# Reading an Interface: A Minibinder on a Phage Head Closure Protein

The target is a phage head closure protein from Ileibacterium valens, and the sequence shown may be only one domain of it. The binder is a minibinder of 92 residues.

Target sequence: MEIALLNQRILIQLRTAFTDELGNHGSTWEDYYSCAATISNESGAPNQTAGIYENPAEIAFTIRYCKAALGIDPMLHRVVFNNQNYQILTVDHQSYKGDWIKISCKKEPA

Starting binder sequence: GPPTPAEEAARLSPEQRERLERNLRALLDFARKEPSEDDSEEVVAFKRKYKKPLRKLESLDGDAIIEALFGPKGGPEFRAAYIEFNYLRNLQ

Here is the predicted structure of the unmutated complex.
């Protein structure tokens, strides 16, 4: 049985360029969009039809359909929730057309 | 310290790199085209805004275009254009 956590606050961050005082270039995270989310576990029964023998997604954040959310890219954004960083694996904006967007994630390694 | 653009690009799997490069090339092709009569107001504004700033990136491919996205060569304009491009193509 999965337990959904309603109305939880999440922060979506964007990877951005950083230049330090010495002129060295790097990247860092900046705040992109903060919103309410319904949080659900994805670590239920394995999907045997996917050709992948493990289920890499651990958690999903379901948020309101909006302009900011439609710009989210798995390779540029991450989710922060409860002091934990989550890597975005997929963004599903089609299954709930116009109402919700589901962001499937796994924990970032420590 | 914070990862370099090359280190950021290297964290991607081969499949992620191919998809990202394809998406970035699609962005550059989209931004360089003149607005057509069928383009929405938002698409016209996008093309007018990004055609000139992205022109310097049109010759990049492979790892170089990906590193430009994560670094200063593309800068905030390249990342902003990509995010807005995602919005426009996902808008249905």
């Amino acid at each position: 049985m999965e337990i959904a956590l309603l109305n939880q606050r999440i922060l979506i961050q964007l990877r951005t360029a950083f230049t330090d005082e010495l002129g060295n270039h790097g990247s860092t995270w900046e705040d992109y969009y903060s919103c309410a989310a319904t949080i659900s576990n994805e670590s239920g029964a394995p999907n045997q039809t996917a050709g992948i023998y493990e289920n890499p997604a651990e958690i999903a954040f379901t948020i309101r359909y909006c302009k900011a959310a439609l710009g989210i890219d798995p390779m540029l954004h991450r989710v922060v929730f409860n002091n934990q960083n989550y890597q975005i694996l997929t963004v599903d904006h089609q299954s709930y057309k116009g109402d919700w967007i589901k962001i499937s994630c796994k924990k970032e390694p420590a | 310290g914070p990862p370099t653009p090359a280190e950021e690009a290297a964290r991607l799997s081969p499949e992620q790199r191919e998809r990202l490069e394809r998406n970035l090339r699609a962005l550059l092709d989209f931004a360089r085209k003149e607005p057509s009569e069928d383009d929405s107001e938002e698409v016209v504004a996008f093309k007018r805004k990004y055609k000139k700033p992205l022109r310097k990136l049109e010759s990049l491919d492979g790892d170089a275009i990906i590193e430009a996205l994560f670094g200063p060569k593309g800068g905030p304009e390249f990342r902003a254009a990509y995010i807005e491009f995602n919005y426009l193509r996902n808008l249905q």

Everything here is computed, not measured: a structure prediction model supplies the poses, and each effect comes from comparing its interface scores for two designs. Whether any of these proteins really binds is unknown.

## The site on the target

What does the target offer? Its strands present Leu14, Arg15, Thr16, Ala17 and Phe18, with His25, Gly26, Ser27, Tyr32 and His77 also in strands. A helix adds Lys67, Leu70 and Gly71, and loops bring Asp73, Met75, Leu76, His93 and Lys97. The surface is mixed: greasy patches, a few charges and some exposed backbone.

The starting binder meets it largely with helix 5, where Arg79, Tyr82, Ile83, Asn86, Tyr87 and Asn90 all make contact. Helices 1, 2 and 4 and the loops supply the rest. This design is the first baseline, and a mutant replaces it only when its predicted effect is positive.

## Helix 5 and the methionine 75 patch

What happens when three contact positions change together? The edits are glutamine 16 to asparagine in helix 2, phenylalanine 70 to asparagine in helix 4, and arginine 79 to glutamine in helix 5. In the baseline, Gln16 grazes the target's Met75 and Gln87, Phe70 lies against Arg15, and Arg79 packs on Thr16.

Result: the predicted effect is strongly negative, and the baseline stands. The model offers no pose that can be trusted, so new contacts cannot be read. Losing an aromatic ring and a positive charge may both hurt, but the three edits cannot be separated.

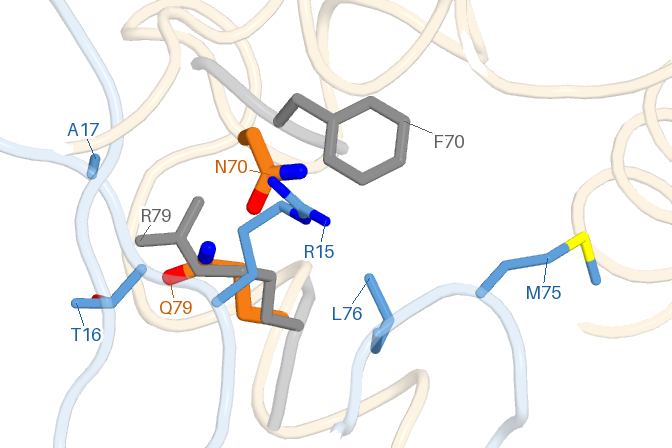
The edits phenylalanine 70 to asparagine and arginine 79 to glutamine, laid onto the earlier design's pose, with old side chains gray, new ones orange and target residues, including Arg15, Thr16 and Leu76, blue. In every panel, a dashed line is a polar contact in that particular model; some don't hold up in repeat predictions, and the text doesn't count them.

Can a smaller polar residue stand in for a larger one? The edit is asparagine 90 to serine, late in helix 5. Asn90 hydrogen-bonds to the target's His93 and to the backbone of Leu70, and packs on both residues.

Result: strongly negative is the predicted effect of this single edit, so the baseline is kept. No reliable pose emerges. Serine is polar too, but shorter, and probably cannot replace all that asparagine does here.

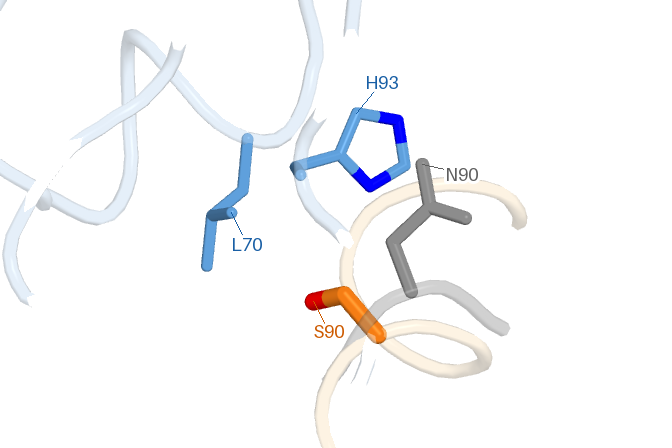
The edit asparagine 90 to serine, beside target residues Leu70 and His93.

Does it matter which positive residue sits at a position without a steady target contact? The edit is arginine 19 to lysine, in helix 2.

Result: the predicted effect is neutral, and the baseline remains. Lys19 makes no steady contact either. The charge is preserved, which fits the lack of change.

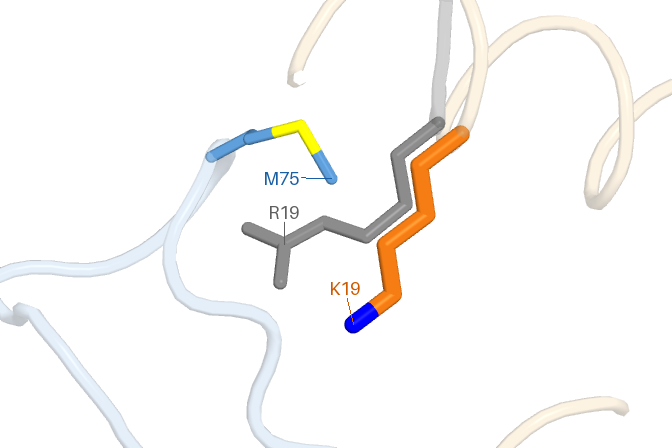
The edit arginine 19 to lysine, with target residue Met75 shown.

How particular is the target's Met75 about its greasy partner? The edit is leucine 20 to methionine, also in helix 2, where Leu20 packs on Met75.

Result: no real change, a neutral predicted effect, and the baseline is not replaced. Met20 still packs on Met75, and the binder's Gln16 now does so as well. One nonpolar side chain seems to serve about as well as the other.

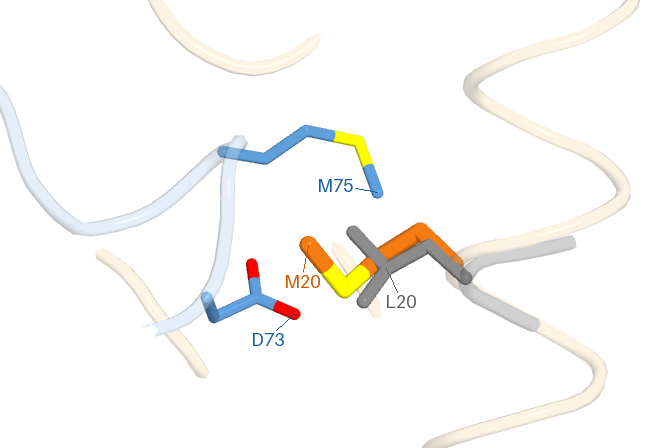
The edit leucine 20 to methionine, near target residues Asp73 and Met75.

What if one mutant alters helices 1, 4 and 5 at once? The edits are proline 5 to serine, phenylalanine 70 to tryptophan and tyrosine 82 to asparagine. Pro5 only brushes the target's His25, and Phe70 packs on Arg15. Tyr82 hydrogen-bonds to Asp73 and packs on Asp73 and Leu76.

Result: the predicted effect is strongly negative; the baseline holds. Again the model gives no dependable pose. Asparagine lacks tyrosine's aromatic ring, a plausible loss beside Leu76, though the blame cannot be assigned among three edits.

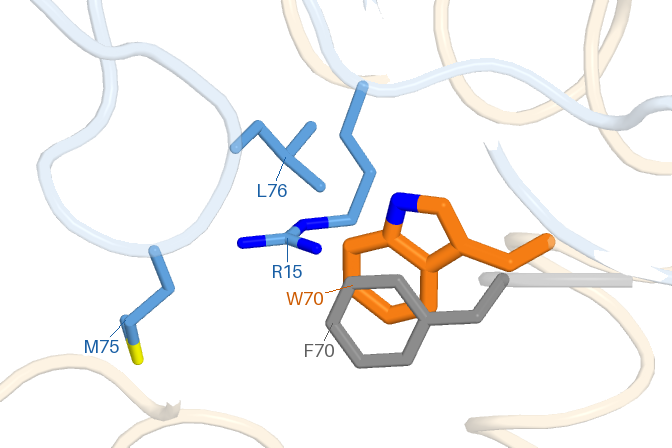
The edit phenylalanine 70 to tryptophan, laid onto the earlier design's pose, near target residues Arg15, Met75 and Leu76.

## Helix 4 and residues beyond direct contact

Can a residue with no steady target contact still matter? The edit is leucine 57 to phenylalanine, in helix 3.

Result: the predicted effect is positive, and this mutant becomes the baseline. Phe57 does not touch the target steadily either. Gln16 gains packing on Met75, while Pro2 loses Phe18, Pro3 loses a backbone-to-backbone hydrogen bond with Ser27, and Glu8 loses its hydrogen bond to Ser27. These contacts do not explain the gain; the larger ring may act through the binder's own packing.

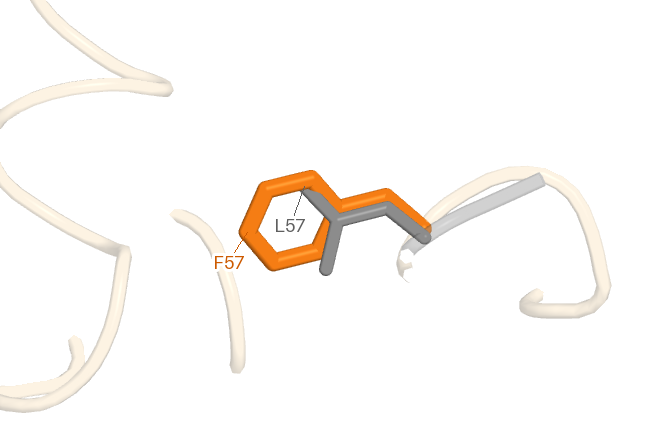
The edit leucine 57 to phenylalanine, with no target residue close enough to be drawn.

Does position 70 need an aromatic ring? The edit is phenylalanine 70 to leucine, in helix 4, where Phe70 packs on the target's Arg15.

Result: a neutral predicted effect, so the baseline is unchanged. Leu70 of the binder has only light contact with Arg15, Ala17 and Leu76. Elsewhere, Pro2 packs on Phe18, Pro3 bonds backbone to backbone with Ser27, and Pro5 packs on His25. The binder's Arg11 is no longer near the like-charged Arg15. Such gains may offset the thinner contact at position 70.

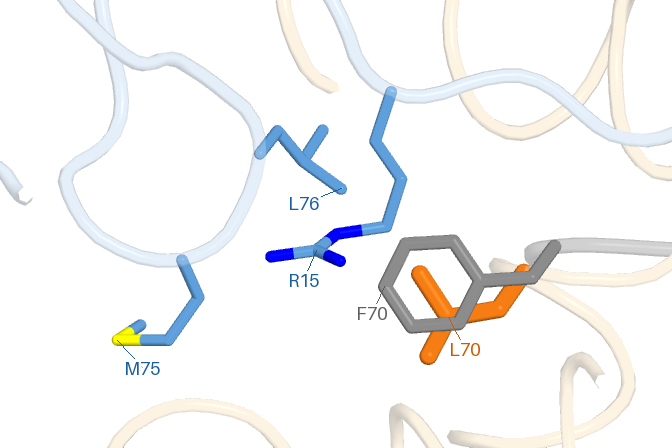
The edit phenylalanine 70 to leucine, near target residues Arg15, Met75 and Leu76.

What do two polar edits do near the ends of helix 5? They are glycine 74 to glutamate and leucine 91 to serine. Gly74 has no steady target contact, and Leu91 barely reaches the target's Tyr65 and Leu70.

Result: positive is the predicted effect, and the pair enters the baseline. Glu74 still has no steady contact. Ser91 lightly touches Tyr65, Leu70 and Lys97, and the binder's Phe70 adds packing on Phe18. Changes this small do not account for the gain, and neither edit can claim it alone.

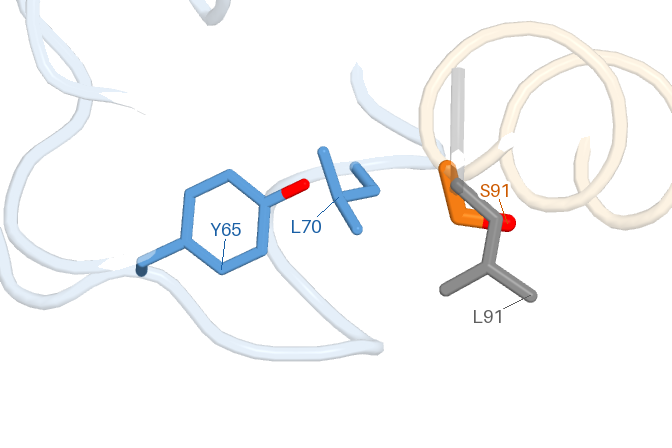
The edit leucine 91 to serine, beside target residues Tyr65 and Leu70.

Are leucine and isoleucine interchangeable? The edit is leucine 69 to isoleucine, in helix 4, where Leu69 lightly meets the target's Leu76.

Result: the predicted effect is plainly negative, and the baseline stays. Ile69 meets Leu76 just as lightly. Pro2 gains Phe18 and Gly26, and Glu8 gains packing on Arg15, but Phe70 loses Phe18. Size and polarity hardly change, so the side chain's branching may matter; the contacts do not settle it.

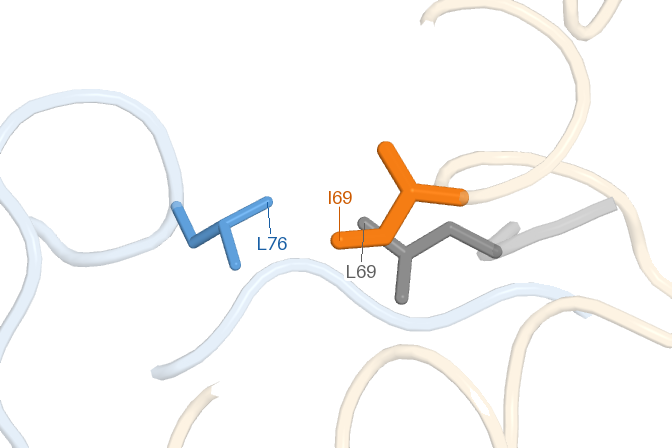
The edit leucine 69 to isoleucine, facing target residue Leu76.

## Arginine 79 and helix 1

How much does a long, charged side chain contribute in helix 5? The edit is arginine 79 to serine, and Arg79 packs on the target's Thr16.

Result: a plainly negative predicted effect leaves the baseline in place. Ser79 only skims Leu76. Glu8 gains packing on Arg15, Leu69 on Leu76 and Pro72 on His25, while Phe70 loses Phe18. Serine is short and uncharged, and probably gives up the reach to Thr16.

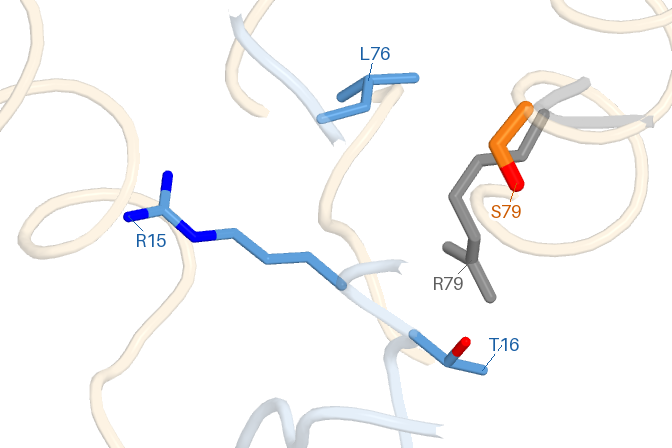
The edit arginine 79 to serine, near target residues Arg15, Thr16 and Leu76.

Can new hydrogen bonds make up for lost bulk and charge? The edits are phenylalanine 70 to isoleucine, arginine 79 to glutamine and tyrosine 87 to glutamine. Phe70 packs on Arg15, Phe18 and Leu76, Arg79 on Thr16, and Tyr87 on Lys67 and Leu70.

Result: the predicted effect is plainly negative, so the baseline persists. Ile70 now packs on Met75 and Gln79 on Leu76. Gln87 packs on Lys67, Leu70 and Gly71 and hydrogen-bonds to the backbone of Lys67. Gln16 bonds to the backbone of Leu89, but Asn86 loses its bond to the backbone of Gly71. Two aromatic rings and a charge are gone, a likely cost that cannot be divided among the edits.

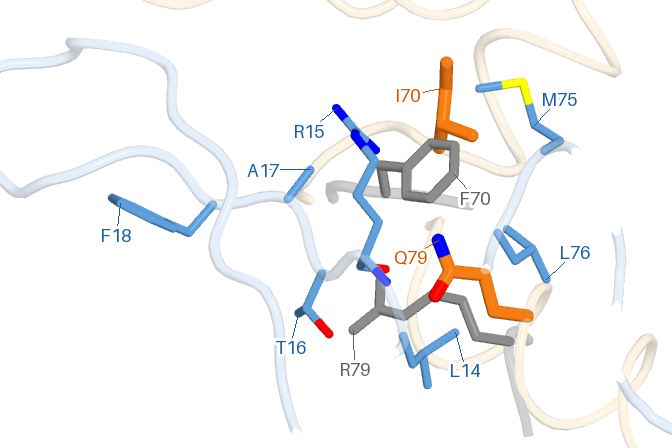
The edits phenylalanine 70 to isoleucine and arginine 79 to glutamine, near target residues Arg15, Thr16, Phe18 and Leu76.

Does helix 1 need its proline? The edit is proline 5 to leucine, where Pro5 packs on the target's His25.

Result: neutral, with no predicted effect worth acting on, and the baseline is retained. Leu5 packs on His25 too; both residues are nonpolar, which may be enough.

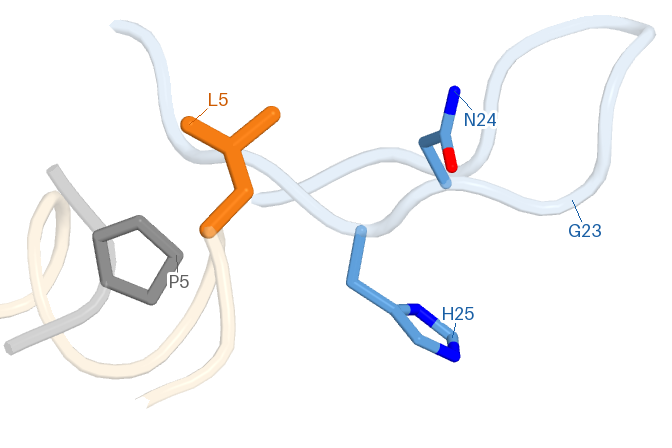
The edit proline 5 to leucine, near target residues Asn24 and His25.

What follows when a salt bridge is traded away? The edits are glutamate 8 to valine in helix 1, glutamate 15 to tyrosine in helix 2 and phenylalanine 70 to leucine in helix 4. Glu8 has a salt bridge with Arg15 and a hydrogen bond to Ser27. Glu15 has no steady contact, and Phe70 packs on Arg15, Phe18 and Leu76.

Result: the predicted effect is positive, and all three edits join the baseline. Val8 packs on Arg15, Tyr15 makes no steady contact, and Leu70 touches Arg15, Ala17 and Leu76 lightly. Pro2 gains Phe18, Pro5 gains Gly26, and Pro3 forms its backbone-to-backbone bond with Ser27. Arg11 no longer crowds Arg15, though Arg79 loses its packing on Thr16. Easing that like-charge contact may help, but the credit belongs to the set.

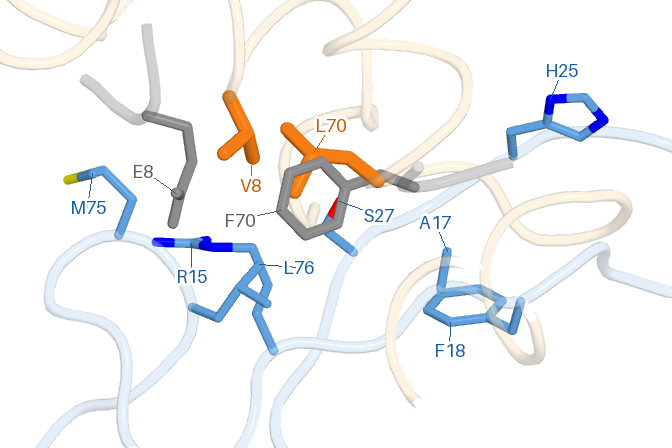
The edits glutamate 8 to valine and phenylalanine 70 to leucine, near target residues Arg15, Phe18, Ser27 and Leu76.

## The center of helix 5 and the outer contacts

Can polar or charged residues take over from two tyrosines? The edits are valine 8 to histidine, tyrosine 82 to asparagine and tyrosine 87 to glutamate. Val8 packs on Arg15. Tyr82 hydrogen-bonds to Asp73 and packs on it and Leu76. Tyr87 packs on Lys67 and Leu70, with a backbone-to-backbone bond to Leu70.

Result: strongly negative, by prediction, and the baseline survives. There is no trustworthy pose to inspect. Removing both rings probably costs nonpolar contact, though histidine 8 may share the blame.

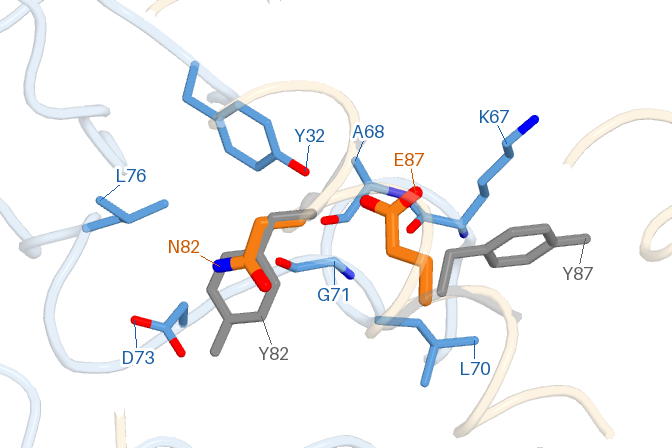
The edits tyrosine 82 to asparagine and tyrosine 87 to glutamate, laid onto the earlier design's pose, near target residues Lys67, Leu70, Asp73 and Leu76.

What if the first loop gains a charge while helix 2 gains a ring? The edits are proline 2 to aspartate and glutamine 16 to tyrosine. Pro2 packs on the target's Phe18, and Gln16 on Met75.

Result: the predicted effect is strongly negative, and the baseline is untouched. Asp2 merely brushes Phe18 and Ser27. Tyr16 hydrogen-bonds to the backbone of Leu89 but no longer packs on Met75, and Gln92 loses its backbone's hydrogen bond to Lys97. A charge suits greasy Phe18 poorly, a possible factor, but the pair cannot be split.

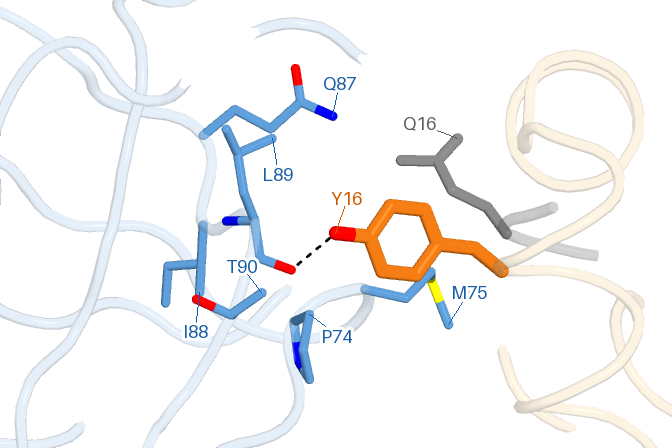
The edit glutamine 16 to tyrosine, near target residues Met75, Gln87 and Leu89.

How does the site respond when two side chains shrink and a third becomes aromatic? The edits are proline 72 to alanine in a loop, with arginine 79 to tyrosine and isoleucine 83 to alanine in helix 5. Pro72 packs on Ala17, Phe18 and His25. Arg79 hydrogen-bonds to Thr16 and packs on Leu76. Ile83 packs on Leu14, Tyr32, Gly71 and His77.

Result: a strongly negative predicted effect, and the baseline does not move. The pose cannot be relied on. Lost nonpolar bulk is a likely cause, but this mutant alone cannot say where.

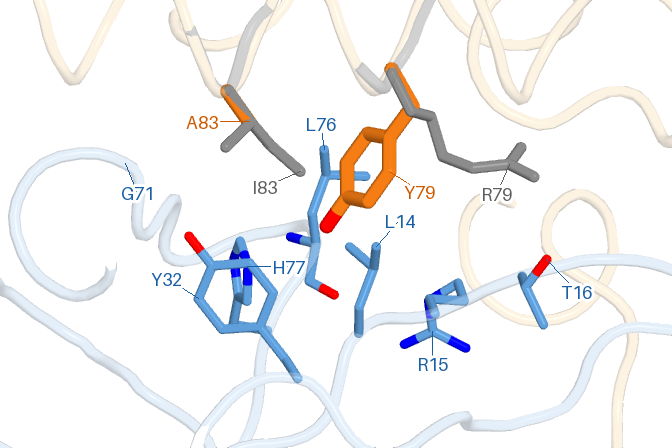
The edits arginine 79 to tyrosine and isoleucine 83 to alanine, laid onto the earlier design's pose, near target residues Leu14, Thr16, Leu76 and His77.

And if isoleucine 83 to alanine is made by itself? Ile83 has the same four partners: Leu14, Tyr32, Gly71 and His77.

Result: the predicted effect is again strongly negative, and the baseline stays as it is. No dependable pose appears. This edit is enough to cause a large predicted loss, probably because alanine is too small to fill isoleucine's place.

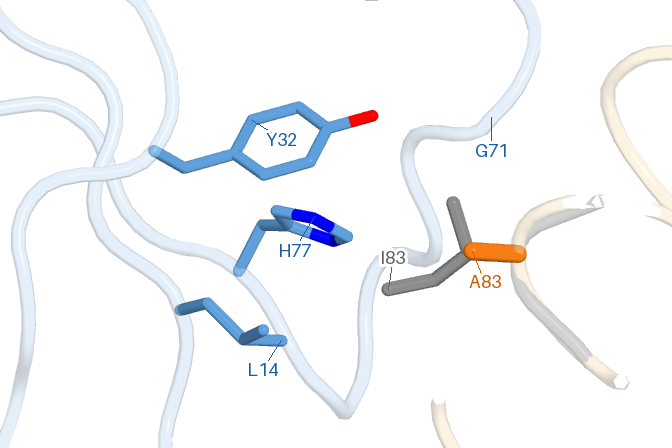
The edit isoleucine 83 to alanine, laid onto the earlier design's pose, among target residues Leu14, Tyr32, Gly71 and His77.

## The best design and what the target wants

The overall best design is the baseline that carries valine 8, tyrosine 15, phenylalanine 57, leucine 70, glutamate 74 and serine 91. It is predicted to be far better than the start.

Best binder sequence: GPPTPAEVAARLSPYQRERLERNLRALLDFARKEPSEDDSEEVVAFKRKYKKPLRKFESLDGDAIIEALLGPKEGPEFRAAYIEFNYLRNSQ

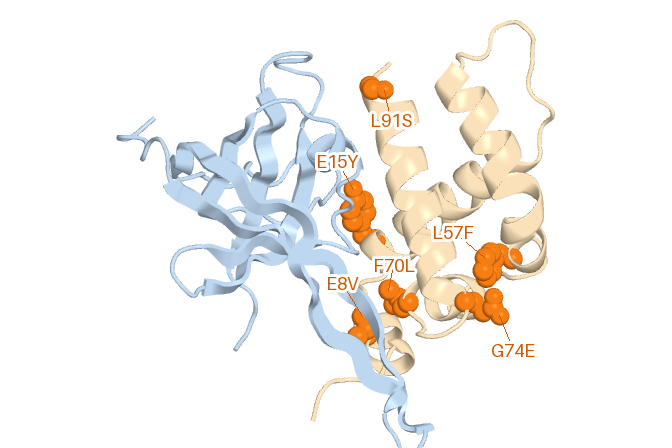
The whole final complex, with the target pale blue, the binder pale orange and the side chains that differ from the start shown as orange spheres.

What do the predictions favor? Helix 5 carries the clearest demands. Position 83 wants a nonpolar side chain larger than alanine, set among Leu14, Tyr32, Gly71 and His77. Position 90 wants asparagine, facing Leu70 and His93, since serine alone is predicted to do great harm. Position 79 favors arginine over serine; glutamine and tyrosine there appear only in mutants that fare badly in company.

Tyrosines 82 and 87 look worth keeping, because every mutant replacing them with a polar or charged residue is predicted to be worse, though never in isolation. In helix 4, position 69 favors leucine over isoleucine, while position 70 accepts leucine in place of phenylalanine.

Near Met75, position 20 takes leucine or methionine. Near His25, position 5 takes proline or leucine. The salt bridge from Glu8 to Arg15 seems dispensable, at least alongside the other edits made with its loss. Leu57 to phenylalanine is a reminder that residues away from the target can count.

What should be avoided? Chiefly, shrinking Ile83 or Asn90, and, with less certainty, trading the tyrosines for polar residues or placing a negative charge beside Phe18.